Mutational analysis of a minibinder against adenosine 5'-phosphosulfate reductase

The starting design was a helical minibinder of 74 residues, modeled with its second and fourth helices against adenosine 5'-phosphosulfate reductase from Pseudomonadota. All structures and binding outcomes were computed, and none was measured.

Target sequence: MSAVNTSAQSRFHSVETAPENSAVQEQAIAVFRGPHQPATDIAAKVQALETLLTGAAAEFDSIALASSLAAEDNVLFDVIARLKLNIRVFSLNTGRLHQQTLDVAPALQTKYGQTVQWFEPQAEAVETYVNTKGRDAFYESTALRKECCGIRKVEPLARALKGAKAWVTGQRQAQAATRAELPVREFDVDRGIEKFNPLANWSEADVWTYVRQFDVPVNKLHFEGFPSIGCEPCTRAITIGEDIRAGRWWWEDPTSKECGLHNANLKK

Starting binder sequence: MSEETRERIRRLVAAFPEEERAYARRKIEGLVEVMIQNGLEFTDEDVEYLLENSPNGEALLRNFLNMVFRKAAQ

A model of the two together, with the target as the first chain:
């Protein structure tokens, strides 16, 4: 009776060329948070942000912004570029990013005449992981996922920060309960350098108000249900009713959900 | 999740090349979880729609996300 198809052949034979349309984009906006947040009065926060970053660049002659090319990081990029601050900006190309994330870098080049410096994982370490564990082994256990993040994110971050006396992130208190006490400035004990979180007290609405007001280039995925974006296989879209980070490592126990870039804050 | 939902997931995952099925399962399960959390129905007709209108796995996942958002907007 039924012939079981034992071939690995997919049913994907249909050719389609359907263009994207605005109706689908509008429905996507209705499901997720972020870009459709109402405007807020950010004048005082913008002044404080500019003062803070100007002061940090004057205090530390080697200071770097770690950018995931998310909206928060591009707000910081806009300030750095507009004020011509001596803060270098880097991004980690993990080898598993969405194309939409990669596309942000040339958009920054077009608008500002500068973009991020890319850092990549050690090719041999990636090859060893893939050949001995499997391409997508990080789905199998939290240990294998953290090993993947160690190879693709933590080690390149250390190389990118070599020589830096301070670093800057786009982290905000409202992104997670564990960040409710996130300070604007702290000493990063694991790295032995200062860390600035200039957007610590910014709301999601404040970020998007800035983006719209200053016409900041952003990752198109933010309009498709992705308020938090990591590696493509480890990120999914969310609805308005979910926590901002619900789409990160959604198959794991909630207590383990960090990429390891901030492990010092979660070791306990 | 119901046995019927698990079977619908298996049907979609089987459309992917074998080396991509762990990836497909995780992505599809994530989208189904969004549907369940929002009280949206995931049906055999939805599976048929996705298979018929998706020329590859990337398109299937994009079409699935769009389908979820359309249902959520209703």
């Amino acid at each position: 009776m039924s012939a079981v198809n034992t071939s690995a052949q997919s049913r994907f034979h249909s050719v389609e060329t359907a263009p994207e349309n605005s109706a689908v984009q509008e429905q996507a906006i209705a499901v997720f948070r972020g870009p459709h947040q109402p405007a807020t009065d950010i004048a005082a926060k913008v002044q404080a942000l500019e003062t803070l970053l100007t002061g940090a660049a004057a205090e530390f002659d080697s200071i770097a912004l770690a950018s995931s090319l998310a909206a928060e990081d591009n707000v910081l990029f806009d300030v750095i570029a507009r004020l011509k601050l001596n803060i270098r900006v880097f991004s980690l190309n993990t080898g598993r990013l969405h194309q939409q994330t990669l596309d942000v870098a040339p958009a920054l080049q077009t608008k500002y005449g500068q973009t991020v410096q890319w850092f990549e994982p050690q090719a041999e370490a990636v090859e060893t992981y893939v050949n001995t564990k499997g391409r997508d082994a990080f789905y199998e256990s939290t240990a294998l996922r953290k090993e993947c993040c160690g190879i693709r994110k933590v080690e390149p971050l250390a190389r990118a920060l070599k020589g830096a006396k301070a670093w800057v992130t786009g982290q905000r208190q409202a992104q997670a309960a564990t960040r409710a006490e996130l300070p604007v400035r702290e000493f990063d004990v694991d790295r032995g350098i200062e860390k600035f979180n200039p957007l610590a007290n910014w709301s999601e609405a404040d970020v998007w108000t800035y983006v719209r007001q200053f016409d900041v280039p952003v990752n198109k995925l933010h309009f498709e249900g992705f308020p938090s974006i990591g590696c493509e296989p480890c990120t999914r879209a969310i609805t308005i009713g979910e926590d901002i980070r619900a789409g990160r490592w959604w198959w794991e126990d909630p207590t383990s959900k960090e990429c390891g870039l901030h492990n010092a804050n979660l070791k306990k | 999740m119901s046995e019927e939902t698990r079977e619908r997931i298996r049907r979609l995952v089987a459309a992917f090349p074998e080396e991509e099925r762990a990836y497909a399962r995780r992505k599809i399960e994530g989208l189904v979880e969004v549907m369940i959390q929002n009280g949206l129905e995931f049906t055999d007709e939805d599976v048929e729609y996705l298979l018929e209108n998706s020329p590859n796995g990337e398109a299937l996942l994009r079409n699935f996300l769009n389908m979820v958002f359309r249902k959520a907007a209703q």

On binder helix 2, Tyr23 packed against target Tyr139, Glu232 and Pro233 and hydrogen-bonded to Glu232. Binder Arg26 lay against target Tyr139 and Trp251, with hydrogen bonds to Tyr139 and Trp250. Binder Lys27 paired with target Glu232, and binder Val34 rested on target Thr239. On helix 4, Phe69 met target Ala28 and Glu224, while Ala72 and Ala73 touched target Val31 and Gln27, respectively. Each candidate carried one binder mutation and was compared with the current lead, initially this design.

Candidate 1. In silico, Lys27Ile lowered affinity for the target sharply. The lysine on helix 2 had formed a salt bridge with target Glu232 and hydrogen bonds to the backbone of Glu232 and Thr235. With isoleucine, no reliable pose was found. A short hydrocarbon side chain can supply neither the charge nor the hydrogen bonds, which probably explained the loss.

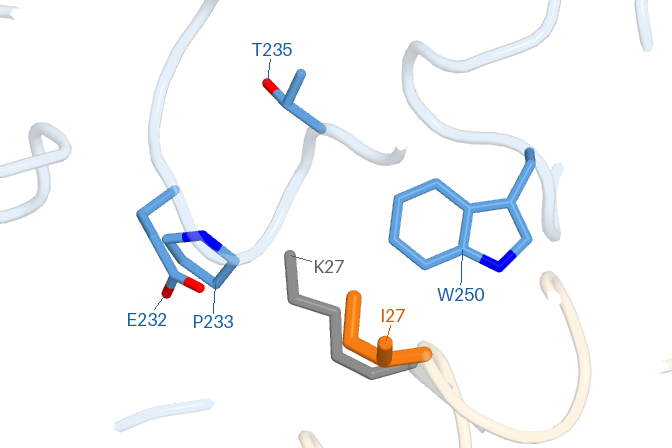
Lys27Ile laid onto the earlier pose near target Glu232, Pro233, Thr235 and Trp250, with the old side chain gray, the new one orange and target residues blue. Throughout, dashed lines are the polar contacts of just the one model drawn; the text counts only contacts that most of the models share.

Candidate 2. The Glu20Phe variant was dropped, as it was predicted to bind far worse. Glu20, on helix 2, had only grazed target Arg135, yet the variant could not be placed with confidence. An acid may suit the neighborhood of that arginine better than a bulky ring does, but so faint a contact did not account for the size of the effect.

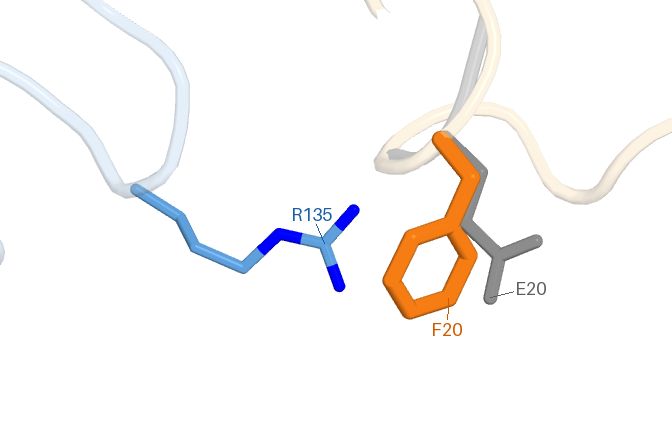
Glu20Phe laid onto the earlier pose, with target Arg135.

Candidate 3. The Ala22Leu variant's predicted affinity increased, and it became the current lead. Alanine at this helix 2 position had scarcely reached target Tyr139. Leucine packed against both Tyr139 and Glu140, in a target helix, and the pose shifted. The longer nonpolar side chain probably covered aromatic surface that a methyl group had left exposed.

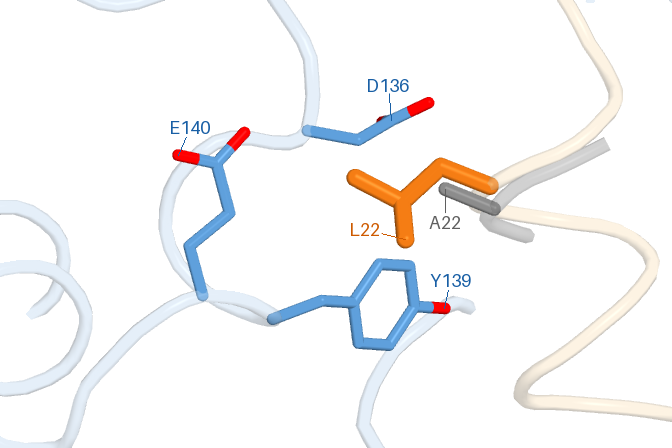
Ala22Leu with target Asp136, Tyr139 and Glu140.

Candidate 4. Tyr23Glu was a probable impairment, and a large one, in the computed comparison. The tyrosine had lain against target Tyr139, Glu232 and Pro233 while hydrogen-bonding to Glu232; the glutamate variant had no dependable pose. The mutation removed the ring and would put a negative charge near the target's own Glu232, and either could have contributed.

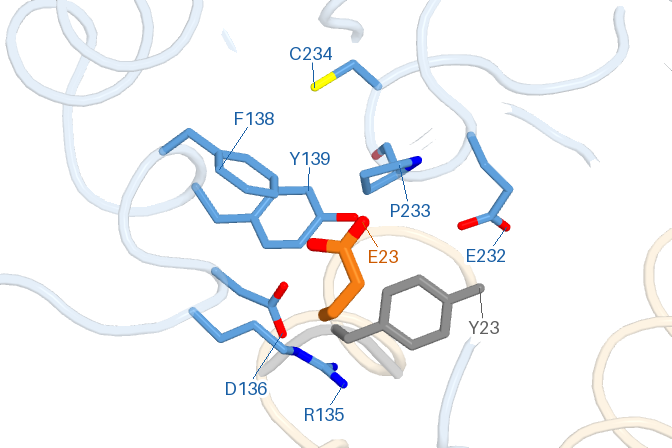
Tyr23Glu laid onto the earlier pose, with target residues including Tyr139, Glu232 and Pro233.

Candidate 5. Following Phe69Asp, the target was expected to be bound less well than by the current lead. In the lead, this helix 4 phenylalanine packed against target Phe32 and Glu224, whereas aspartate merely brushed Thr239. The binder moved, gaining a backbone hydrogen bond between its Glu19 and target Arg135, along with packing of its Lys27 on target Pro233 and its Val34 on target Glu242. Binder Leu22 lost target Glu140, and binder Ala72 lost target Val31. The gains apparently did not make up for exchanging a large ring for a small, charged group.

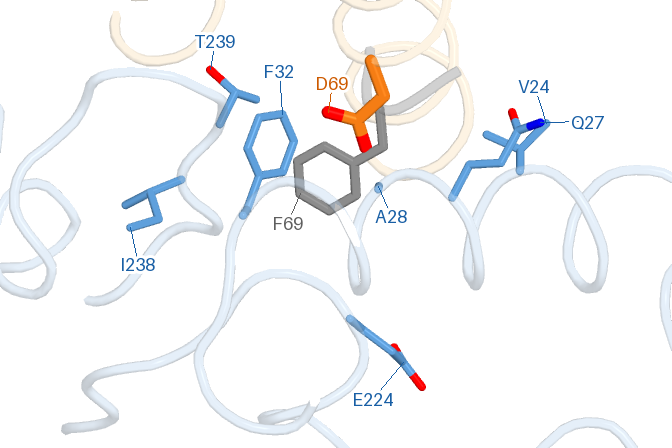
Phe69Asp with target residues including Ala28, Phe32, Glu224 and Thr239.

Candidate 6. The modeled complex suggested that Glu52Arg loosened binding relative to the current lead. Neither residue at this helix 3 position kept a steady contact with the target. The pose nevertheless shifted, parting binder Phe69 from target Glu224 and binder Ala72 from target Val31. The charge reversal may have acted indirectly on how helix 4 sat.

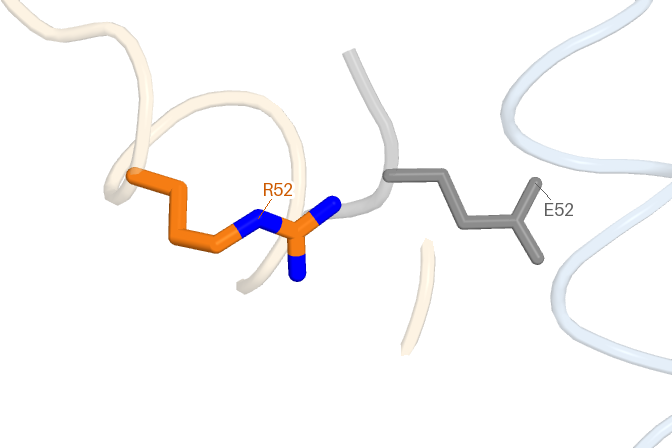
Glu52Arg, with the old binder laid onto the new pose and no target residue close enough to draw.

Candidate 7. In silico, Arg26Val raised affinity for the target, and it joined Ala22Leu in the current lead. Arginine had packed against target Tyr139 and Trp251, hydrogen-bonded to the Tyr139 backbone and made a backbone hydrogen bond with Trp250. In a shifted pose, valine lacked those bonds but packed against all three aromatic residues. A compact nonpolar group seemed to fit this cluster better than a long, flexible, charged one.

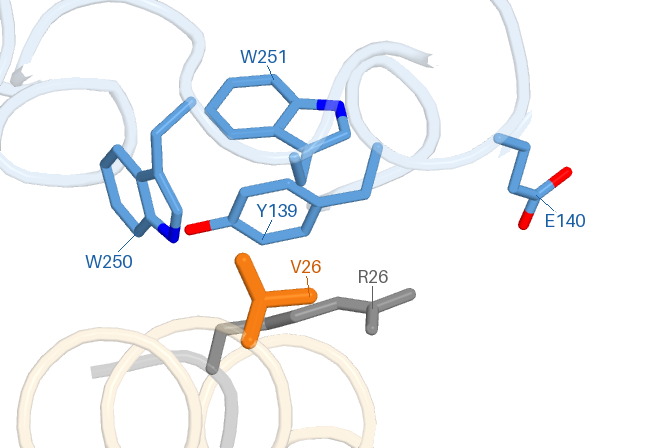
Arg26Val with target Tyr139, Glu140, Trp250 and Trp251.

Candidate 8. The Thr5Ile variant showed no clear gain or loss in predicted binding and was not retained. Neither threonine nor isoleucine at this helix 1 position engaged the target steadily, so the added hydrophobic surface presumably had nothing there to cover.

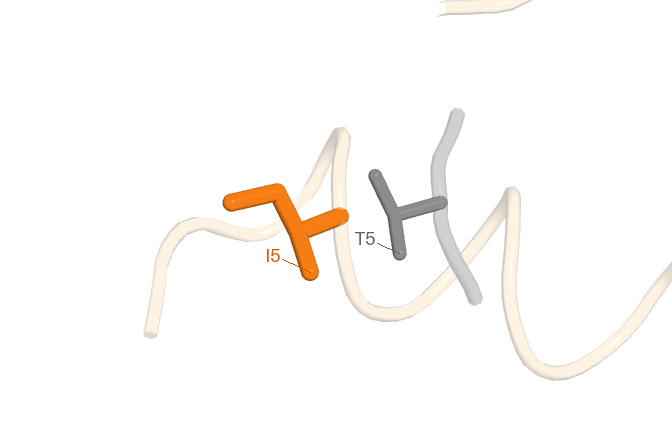
Thr5Ile, with no target residue close enough to draw.

Candidate 9. The Gly57Tyr variant's computed affinity decreased, and the lead was unchanged. This helix 4 position had no lasting contact with the target before or after the mutation, so the contacts did not explain the result. A large ring in place of glycine may have crowded the binder's own structure.

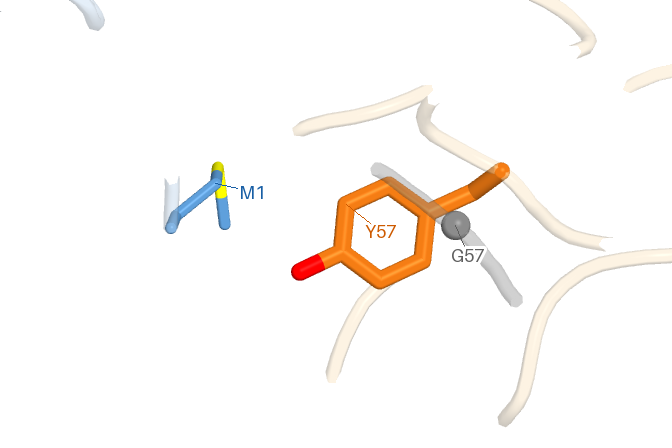
Gly57Tyr with target Met1.

Candidate 10. Pro55His was, by prediction, a probable severe impairment. The proline sat in the binder loop before helix 4, with no steady target contact, and the histidine variant could not be positioned reliably. No lost contact accounted for this. Because proline restricts the backbone, it may have held the loop in a shape that the binder needed.

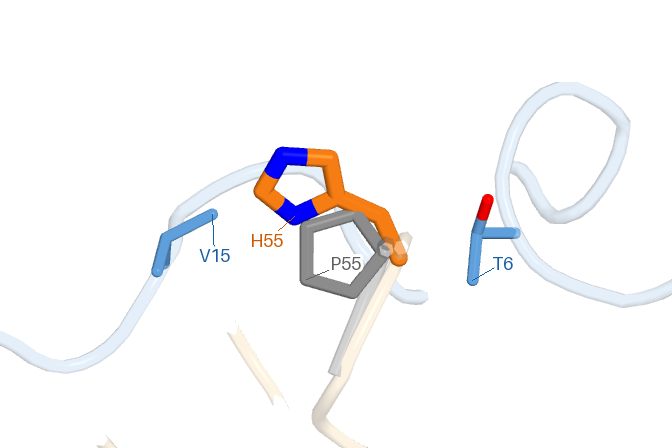
Pro55His laid onto the earlier pose, with target Thr6 and Val15.

Candidate 11. Following Leu31Tyr, the target was expected to be bound better than by the current lead, and the mutation was carried forward. Leucine on helix 2 had made no consistent target contact. Tyrosine packed against target Arg236 and Ala237 and hydrogen-bonded to the Ala237 backbone, its longer reach and polar tip plausibly suiting this loop. As the pose shifted, binder Val26 gained a backbone hydrogen bond with target Trp250, binder Lys27 met target Pro233, and binder Leu65 met target Ala237. Binder Glu20 lost a salt bridge that it had by then formed with target Arg135, and binder Val34 and Leu65 left target Phe32.

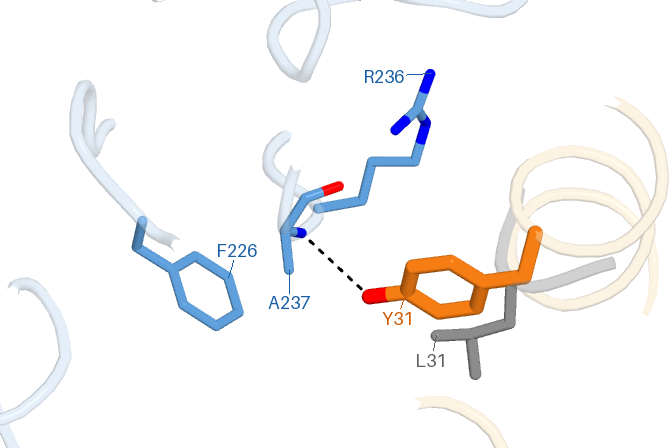
Leu31Tyr with target Phe226, Arg236 and Ala237.

Candidate 12. The modeled complex suggested that Leu65Ile left binding about the same, and leucine was kept. On helix 4, it had rested against target Ala237, whereas isoleucine held no steady contact after the pose shifted. That contact therefore appeared to contribute little.

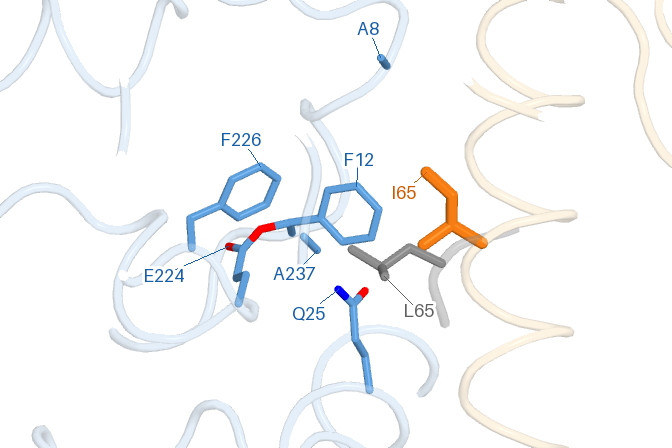
Leu65Ile with target residues including Phe12, Phe226 and Ala237.

Candidate 13. In silico, Phe69Leu lowered affinity for the target and was not adopted. Phenylalanine now packed against target Ala28 and Thr239. Leucine kept Ala28 but exchanged Thr239 for Phe32 in an altered pose. Taken with the aspartate result, this suggested that the position benefited from the size and flat face of the ring, and that nonpolar character alone was insufficient.

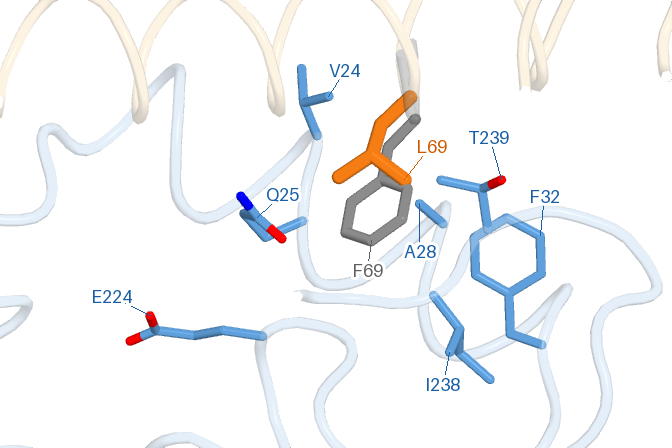
Phe69Leu with target residues including Ala28, Phe32 and Thr239.

Candidate 14. The Arg70Leu variant brought neither a clear gain nor a clear loss in modeled binding, so arginine stayed. It had packed against target Val24 from helix 4, while leucine made no persistent contact and the pose shifted. The Val24 contact seemed dispensable.

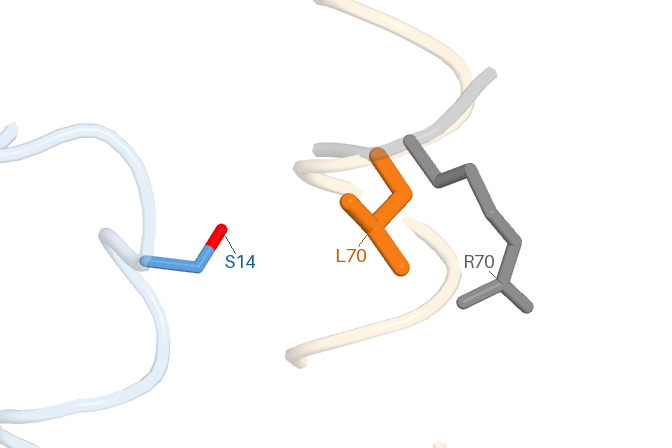
Arg70Leu, with the old binder laid onto the new pose and target Ser14 drawn.

The best design overall was candidate 11, which combined Ala22Leu, Arg26Val and Leu31Tyr. It was predicted to bind far better than the starting design, with a confidently modeled interface.

Final binder sequence: MSEETRERIRRLVAAFPEEERLYARVKIEGYVEVMIQNGLEFTDEDVEYLLENSPNGEALLRNFLNMVFRKAAQ

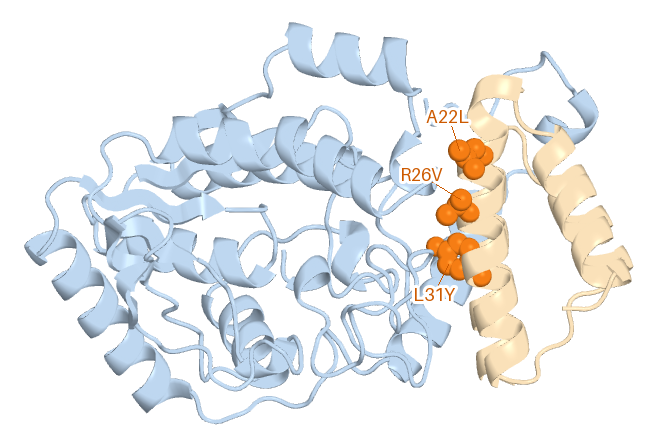
The final complex, with the target pale blue, the binder pale orange and side chains that differ from the start as orange spheres.

The predictions favored an interface carried mainly by binder helix 2. Nonpolar side chains suited the target's aromatic cluster: leucine at binder position 22 against Tyr139, and compact valine at 26 against Tyr139, Trp250 and Trp251. The target loop from Glu232 to Ala237 called for packing combined with polar bonds, supplied by binder Tyr23, the positively charged Lys27, and Tyr31. On helix 4, the aromatic Phe69 was preferred against target Ala28 and Thr239, while binder positions 65 and 70 tolerated the substitutions tried.

The predictions argued against an acid at binder position 23 or 69, a smaller aliphatic residue at 69, and loss of the charge at 27. They also favored keeping binder Glu20, Glu52, Pro55 and Gly57, where the replacements tried were unfavorable despite little or no direct contact with the target.